# Tuning a minibinder against a bacterial DUF433 protein

The target, a bacterial DUF433 domain-containing protein: MAFDRISVDPDICQGQPTIRGTRITVAVILRMIASGMTPQEIAQDYPELTEEDVRQAAAYGAWLASEQSRPYPS

The starting design, a 93-residue minibinder: SPMEKFVKALLAAVGILANTDDEDKKEEALDRLKDAYDEAKEEGISAKKIIGVGKTLLDLLVDYIEEYDPEAAENIKNRMEEFFEQLEEEEND

Folding the sequences together gives this model.
Amino acid sequence: MAFDRISVDPDICQGQPTIRGTRITVAVILRMIASGMTPQEIAQDYPELTEEDVRQAAAYGAWLASEQSRPYPS
Amino acid sequence: SPMEKFVKALLAAVGILANTDDEDKKEEALDRLKDAYDEAKEEGISAKKIIGVGKTLLDLLVDYIEEYDPEAAENIKNRMEEFFEQLEEEEND
């Protein structure tokens, strides 16, 4: 799967996955979803995010969870 | 938080459904998801809210997977809809 909106840079948020071009982490997006926010509400509250960014963050989280928090297959 | 645990369990279940052929691992992932749902209810979160958050997240994941592997997306959607339907049946009298 391709995650072209996800960036991992050791100089940004200590290497946590973020949305490319922002300092918003995948973890923050997942917490907003867990609080009951819709992708539309998230994008309204964070204008630098798109609904596609939210979608990719969720998918990236699922990929990591299936690989036990590793970017590569185990 | 129990809702965050539920979200994590849902992510893991979808990821396992997408990435493995091992039916036992799929059933284990769904069992863990059920446990997280039960824990969230025990902590006072309504079933409606838990299921609503879960369906929102499932829709995001299925929409993403559909672009790359439509067959996998359909299978995951069907399996998870069956899971949520069973939860809803447990909540009806």

The site is mostly helical. One stretch of the target supplies Leu30, Arg31, Ile33 and Ala34, and another runs from Glu52 to Glu67, exposing a series of small alanine and glycine residues. Pro39 and the target's N-terminal loop, Met1 to Phe3, also take part. The binder meets this surface with helices 1 and 3.

Every verdict on binding here comes from a computed assessment of a predicted structure, and nothing has been measured. Each mutant is made from, and compared with, the best design so far, which we call the template.

1. Is changing Ala12 to Arg likely to make the binder stickier toward the target? Yes, it is predicted to be stickier. Ala12, on helix 1, only grazes the target's Ala65, whereas arginine packs against it, so the extra reach probably helps. Elsewhere, the binder's Ile16 settles against the target's Ser66, and the binder's Asp63 gains packing and a salt bridge with the target's Arg55. This mutant becomes the template.

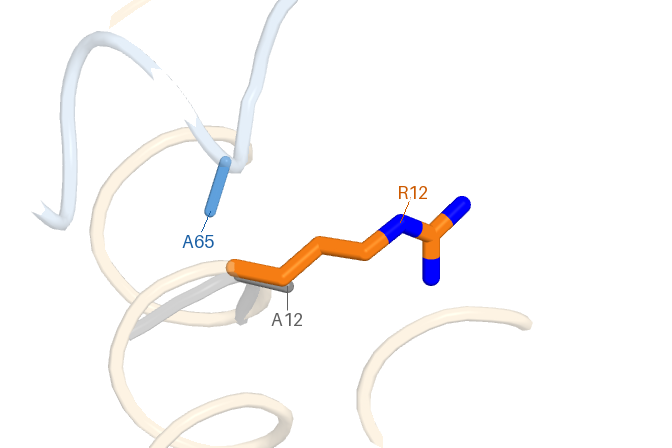
Ala12 to Arg beside the target's Ala65, with the old side chain in gray, the new one in orange and target residues in blue. The close-ups each come from a single predicted structure, whose polar contacts are dashed; the text goes by what most predictions agree on, which may be fewer bonds.

2. Does a mutant with Met3 to Tyr and Leu11 to His retain, exceed or fall short of the template's binding? It is predicted to fall far short. In the template, these helix 1 residues make nonpolar contacts: Met3 with the target's Ala34, and Leu11 with its Leu30, Gly61 and Ala62. The mutant cannot be placed on the target reliably. A polar histidine seems a poor fit for that greasy patch, but either change could be responsible.

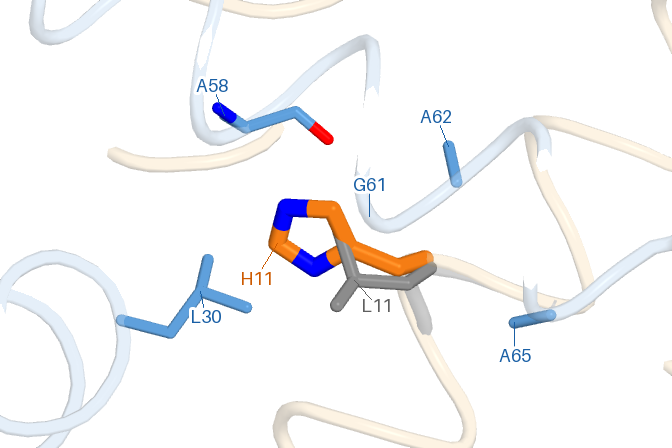
Leu11 to His, with the mutant laid onto the earlier design's pose, near the target's Leu30, Ala58, Gly61, Ala62 and Ala65.

3. Does pairing Asn19 to Arg with Tyr64 to Phe improve or worsen binding? It improves predicted binding. Asn19, on helix 1, only brushes the target's Met1 and Ser66 in the template. Arginine hydrogen bonds to the target's Ser66 and to the backbone of Trp63 and Ser66, packs against Ser66 and Glu67, and forms a salt bridge with that glutamate. On helix 3, Phe64 keeps the tyrosine's packing on the target's Phe3, Arg55, Gln56 and Ala59, but loses the Met1 contact and a hydrogen bond to the Ala2 backbone. The binder's Ile16 and Asp63 lose their packing, and its own Glu67 no longer sits close to the target's like-charged Glu52. The arginine's new bonds are a plausible source of the gain, though the two changes cannot be separated. Both go into the template.

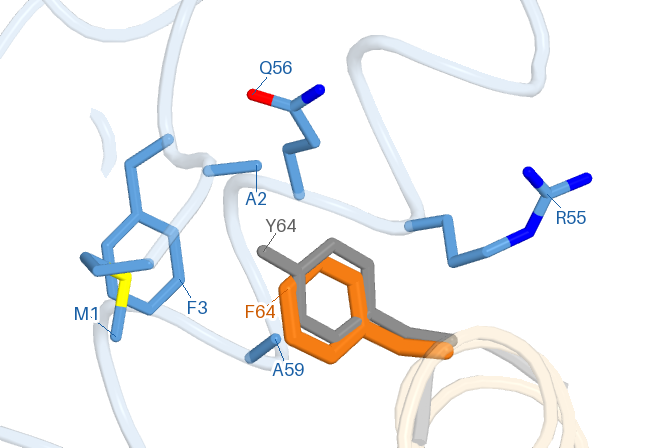
Tyr64 to Phe among the target's Met1, Ala2, Phe3, Arg55, Gln56 and Ala59.

4. Could Leu11 to Val cost the binder some of its grip? Yes, the predicted grip loosens sharply. Leucine spans the target's Leu30, Gly61 and Ala62, and with valine no convincing complex emerges. Valine is still hydrophobic, but it is shorter and less comfortable in a helix. Glycine and alanine offer little side chain to meet it halfway, so leucine's length probably matters. The template keeps Leu11.

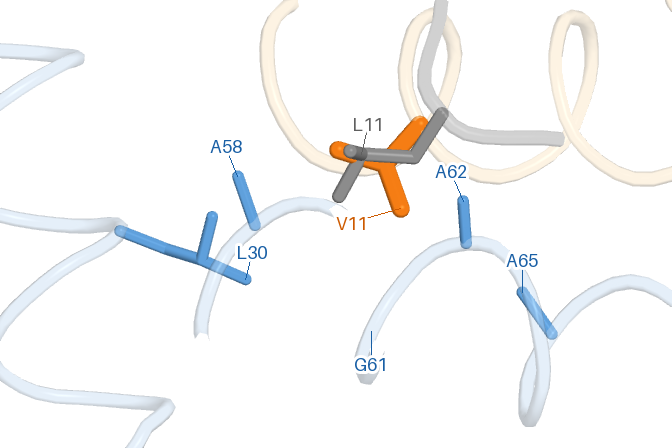
Leu11 to Val near the target's Leu30, Ala58, Gly61, Ala62 and Ala65.

5. What is the net effect of changing Leu60 to Phe? A large net loss in predicted binding. Leu60, on helix 3, nestles among the target's Pro39, Val54, Arg55 and Ala58. The mutant has no dependable bound arrangement to inspect, but a rigid ring may simply not fit the space that leucine fills.

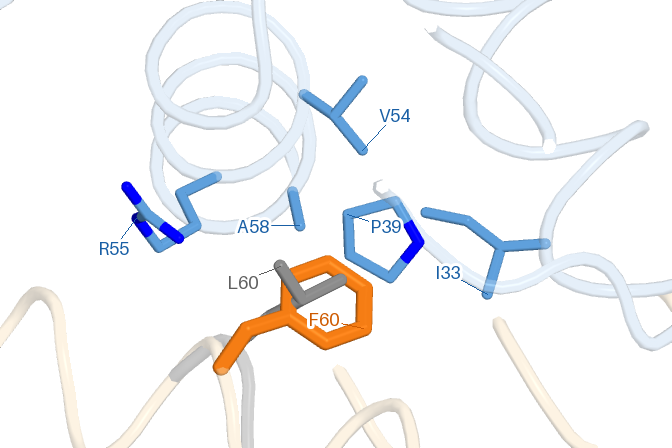
Leu60 to Phe near the target's Ile33, Pro39, Val54, Arg55 and Ala58.

6. Is Leu60 to Tyr likely to make the binder stickier? No, it is likely to be far less sticky. Leucine's snug contact with the target's Pro39, Val54, Arg55 and Ala58 again gives way to an uncertain placement. With or without a hydroxyl, an aromatic ring fares badly here, which suggests a problem of size or shape. Leu60 stays.

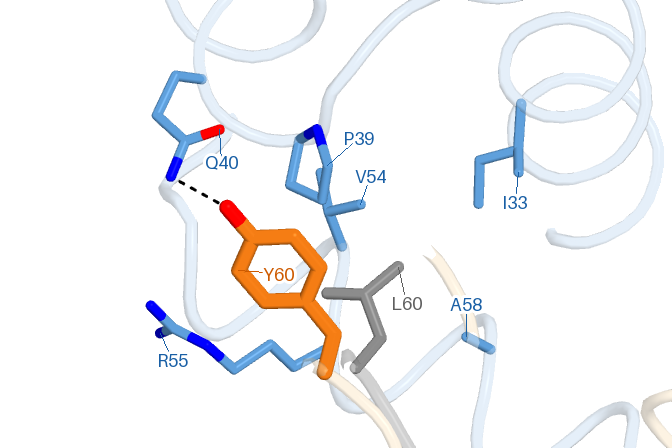
Leu60 to Tyr near the target's Ile33, Pro39, Gln40, Val54, Arg55 and Ala58.

7. With Arg12 to Tyr and Arg19 to Thr, does the binder retain, exceed or fall short of the template's binding? It falls short in the prediction. Tyr12 still packs on the target's Ala65. Thr19, however, only skims the target's Ser66 and Arg70, giving up arginine's hydrogen bonds and its salt bridge to the target's Glu67. The contacts point to position 19, although a cost from the tyrosine cannot be excluded.

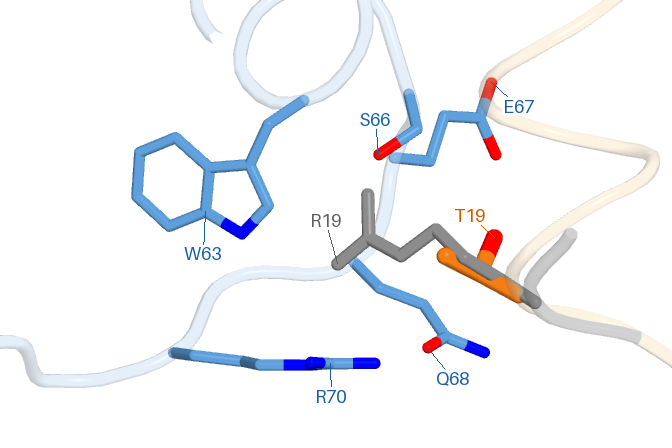
Arg19 to Thr near the target's Trp63, Ser66, Glu67, Gln68 and Arg70.

8. Do Arg12 to Lys and Arg19 to Lys together improve or worsen binding? They are expected to worsen it. Lys12 keeps the packing on the target's Ala65, and Lys19 keeps a hydrogen bond to its Ser66 and the salt bridge to its Glu67. Gone are the bonds to the target's backbone at Trp63 and Ser66, and the packing on its Glu67. Charge alone seems insufficient, perhaps because arginine's broad tip can bond to more partners at once, though neither change is tested alone. Both arginines stay.

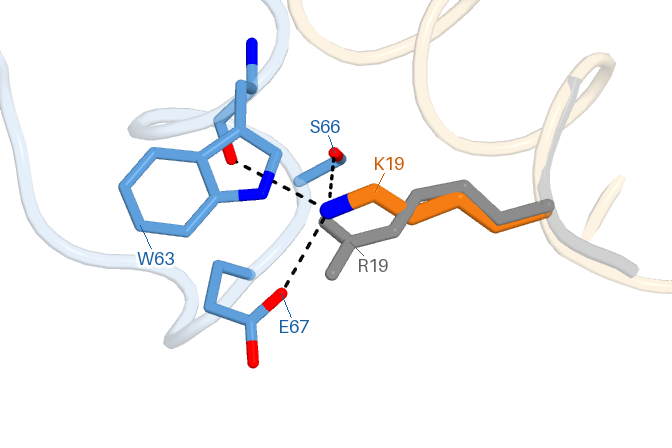
Arg19 to Lys beside the target's Trp63, Ser66 and Glu67.

9. Could changing the binder's Glu67 to Arg cost it some grip? No, the predicted grip tightens greatly. This helix 3 glutamate has no lasting contact with the target, whereas arginine forms a salt bridge with the target's Glu52. Turning an acid into a base near that glutamate apparently outweighs two drawbacks: the new charge lies close to the target's positive Arg55, and the binder's Arg19 loses its bond to the target's Ser66 backbone. Arg67 joins the template.

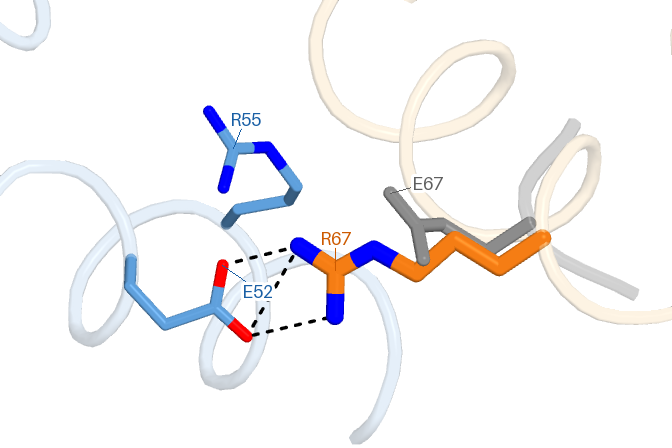
The binder's Glu67 to Arg beside the target's Glu52 and Arg55.

10. What is the net effect of Leu60 to Met? A net loss in predicted binding. Methionine keeps the target's Pro39 and Arg55 and picks up Ile33, but lets go of Val54 and Ala58. The binder's Val53 also loses its packing on the target's Ile33, as does the binder's Phe64 on Arg55. The flexible chain is tolerated better than the rings were, yet leucine's compact, branched shape appears to fit best.

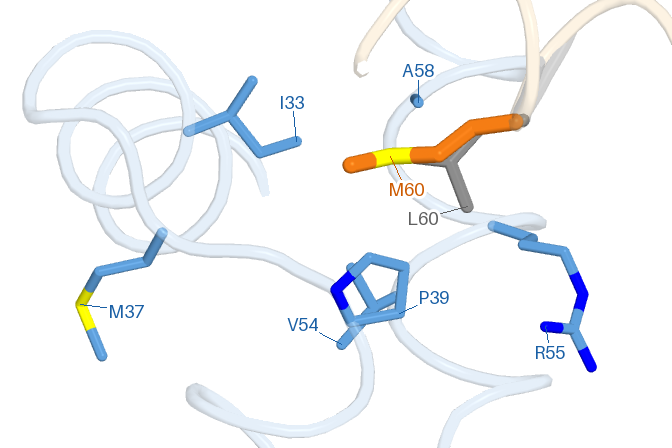
Leu60 to Met among the target's Ile33, Met37, Pro39, Val54, Arg55 and Ala58.

11. Is Phe64 to Lys likely to make the binder stickier? No, it is predicted to be much less sticky. In the current template, Phe64 packs on the target's Met1, Phe3, Arg55, Gln56 and Ala59. Lysine keeps all but Met1 and adds a hydrogen bond to the Ala2 backbone, so the contacts alone hardly explain so large a drop. A thin, positive chain is probably a poor substitute for a broad ring, especially beside the target's Arg55.

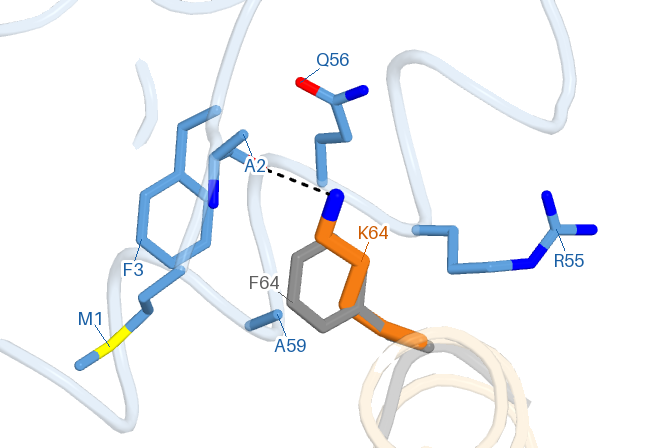
Phe64 to Lys among the target's Met1, Ala2, Phe3, Arg55, Gln56 and Ala59.

12. Does the Arg67 to His mutant retain, exceed or fall short of the template's binding? It is computed to fall short. Histidine is shorter and mostly uncharged, and the salt bridge to the target's Glu52 disappears with nothing stable in its place. The binder's Leu60 gains packing on the target's Ile33, and its Tyr68 bonds to the target's Ala2 backbone, but these apparently do not compensate.

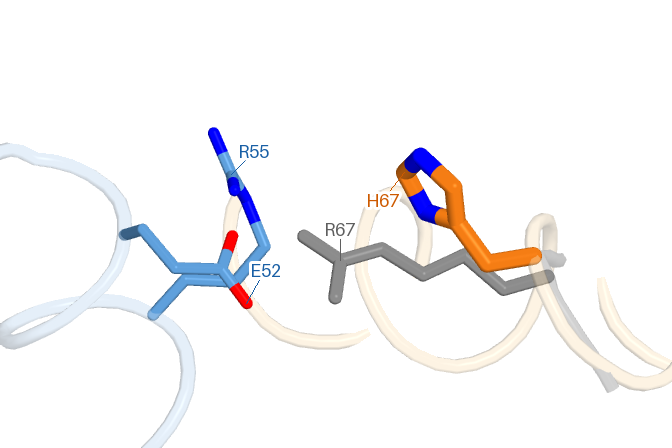
Arg67 to His near the target's Glu52 and Arg55.

13. Does Lys49 to Ser improve or worsen binding? Neither, as the prediction looks neutral. Lys49, on helix 3, hydrogen bonds to the backbone of the target's Ser35, and serine makes no consistent contact. That bond seems to be worth little, perhaps because water can satisfy the same groups. The template keeps its lysine.

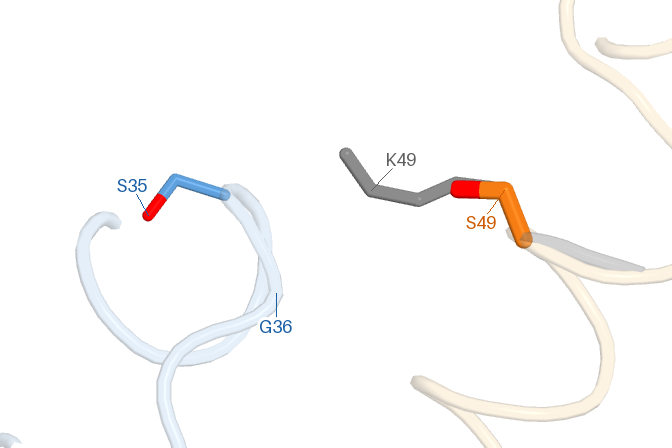
Lys49 to Ser near the target's Ser35 and Gly36.

14. Could Asp63 to Pro cost the binder some of its grip? No, the modelled grip stays about as before. Both residues make only glancing contact with the target's Arg55. The binder's Thr56 gains packing on the target's Pro39, and its Leu60 backbone gains a hydrogen bond to Arg55, with no clear benefit. Proline usually strains a helix, so this result says little about the stability of helix 3 itself. The change is not kept.

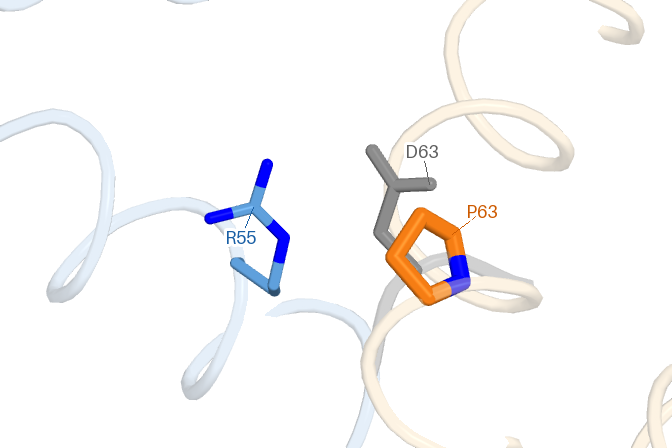
Asp63 to Pro near the target's Arg55.

15. What is the net effect of Lys8 to Ala? Essentially no net effect is predicted. Lysine and alanine at this helix 1 position both lie at the very edge of contact with the target's Ala65, so there seems to be little to lose. The template is unchanged.

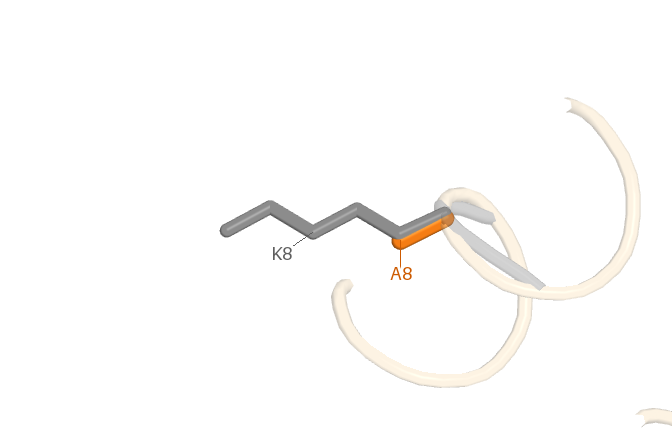
Lys8 to Ala, with no target residue close enough to be drawn.

16. Is Arg67 to Thr likely to make the binder stickier? No, it is likely to be less sticky. Short, neutral threonine gives up the salt bridge to the target's Glu52 and finds no other partner. Together with glutamate and histidine, it suggests that this position benefits from a long, positive side chain. Arg67 stays.

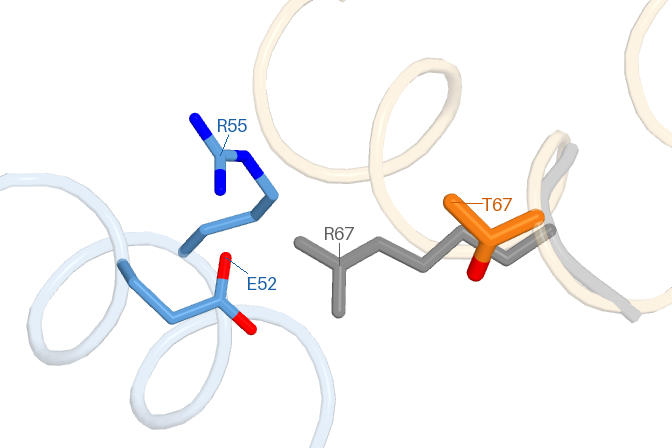
Arg67 to Thr near the target's Glu52 and Arg55.

17. Does the Val53 to Tyr mutant retain, exceed or fall short of the template's binding? Its predicted binding falls far short. Val53, on helix 3, rests against the target's Ile33 and Ala34, and with tyrosine the binder's position becomes uncertain. The helices probably approach too closely here to admit a large ring.

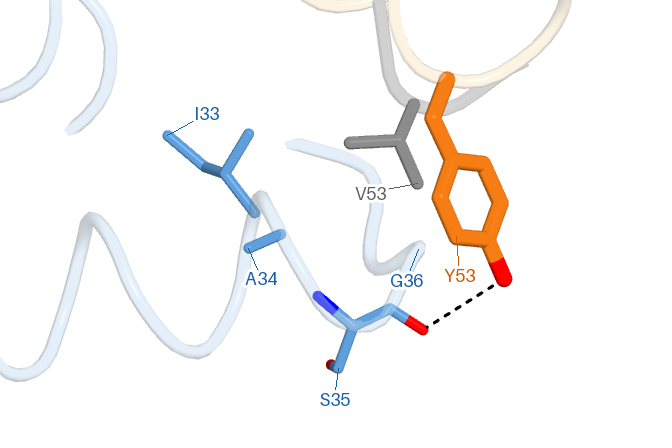
Val53 to Tyr near the target's Ile33, Ala34, Ser35 and Gly36.

18. Do Ile16 to Lys and Val53 to Lys together improve or worsen binding? They worsen predicted binding severely. In the template, Ile16 on helix 1 scarcely reaches the target's Ser66, while Val53 covers its Ile33 and Ala34. The mutant yields no trustworthy complex. A long, charged chain on that nonpolar patch is the likelier cause, consistent with the tyrosine result, but Lys16 may contribute too. Neither change is kept.

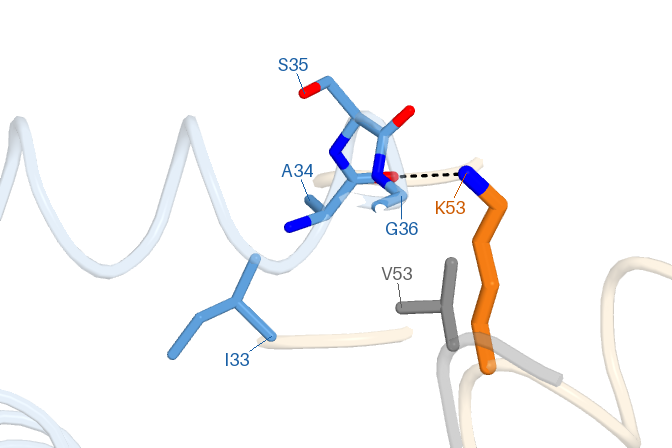
Val53 to Lys near the target's Ile33, Ala34, Ser35 and Gly36.

The best design overall is mutant 9, which carries Ala12 to Arg, Asn19 to Arg, Tyr64 to Phe and Glu67 to Arg. It is predicted to bind far better than the starting design, with a confidently modelled interface.

Its sequence: SPMEKFVKALLRAVGILARTDDEDKKEEALDRLKDAYDEAKEEGISAKKIIGVGKTLLDLLVDFIERYDPEAAENIKNRMEEFFEQLEEEEND

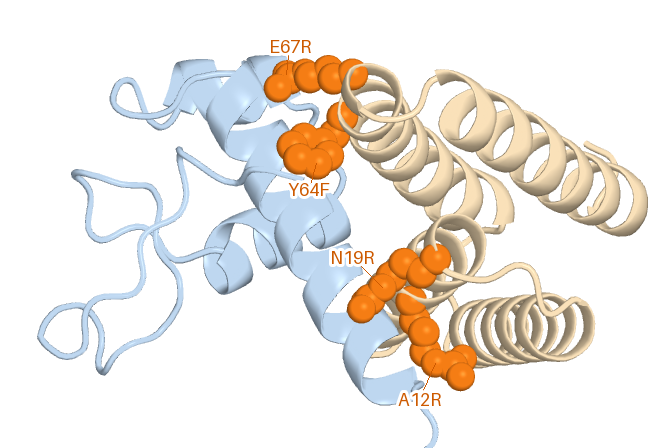
The whole final complex, with the target in pale blue, the binder in pale orange and the side chains that differ from the start as orange spheres.

For this target, the predictions favor a closely fitted hydrophobic core. That means leucine at binder position 11 against the target's Leu30, Gly61 and Ala62, a small nonpolar valine at 53 against its Ile33 and Ala34, and leucine at 60 among its Pro39, Val54, Arg55 and Ala58. Position 64 suits an aromatic ring beside the target's Phe3 and Ala59. The binder's Met3, Val7, Leu57 and Leu61 add further packing, though none is tested alone.

Around that core, the predictions favor arginines: at 12 over the target's Ala65, at 67 paired with its Glu52, and, on the evidence of paired changes, at 19 reaching its Trp63, Ser66 and Glu67. Binder positions 8, 49 and 63 each tolerate the one change tried. The things to avoid are a shorter side chain at 11, bulky rings at 53 or 60, methionine at 60, lysine in place of the ring at 64, and an acidic or short neutral residue at 67.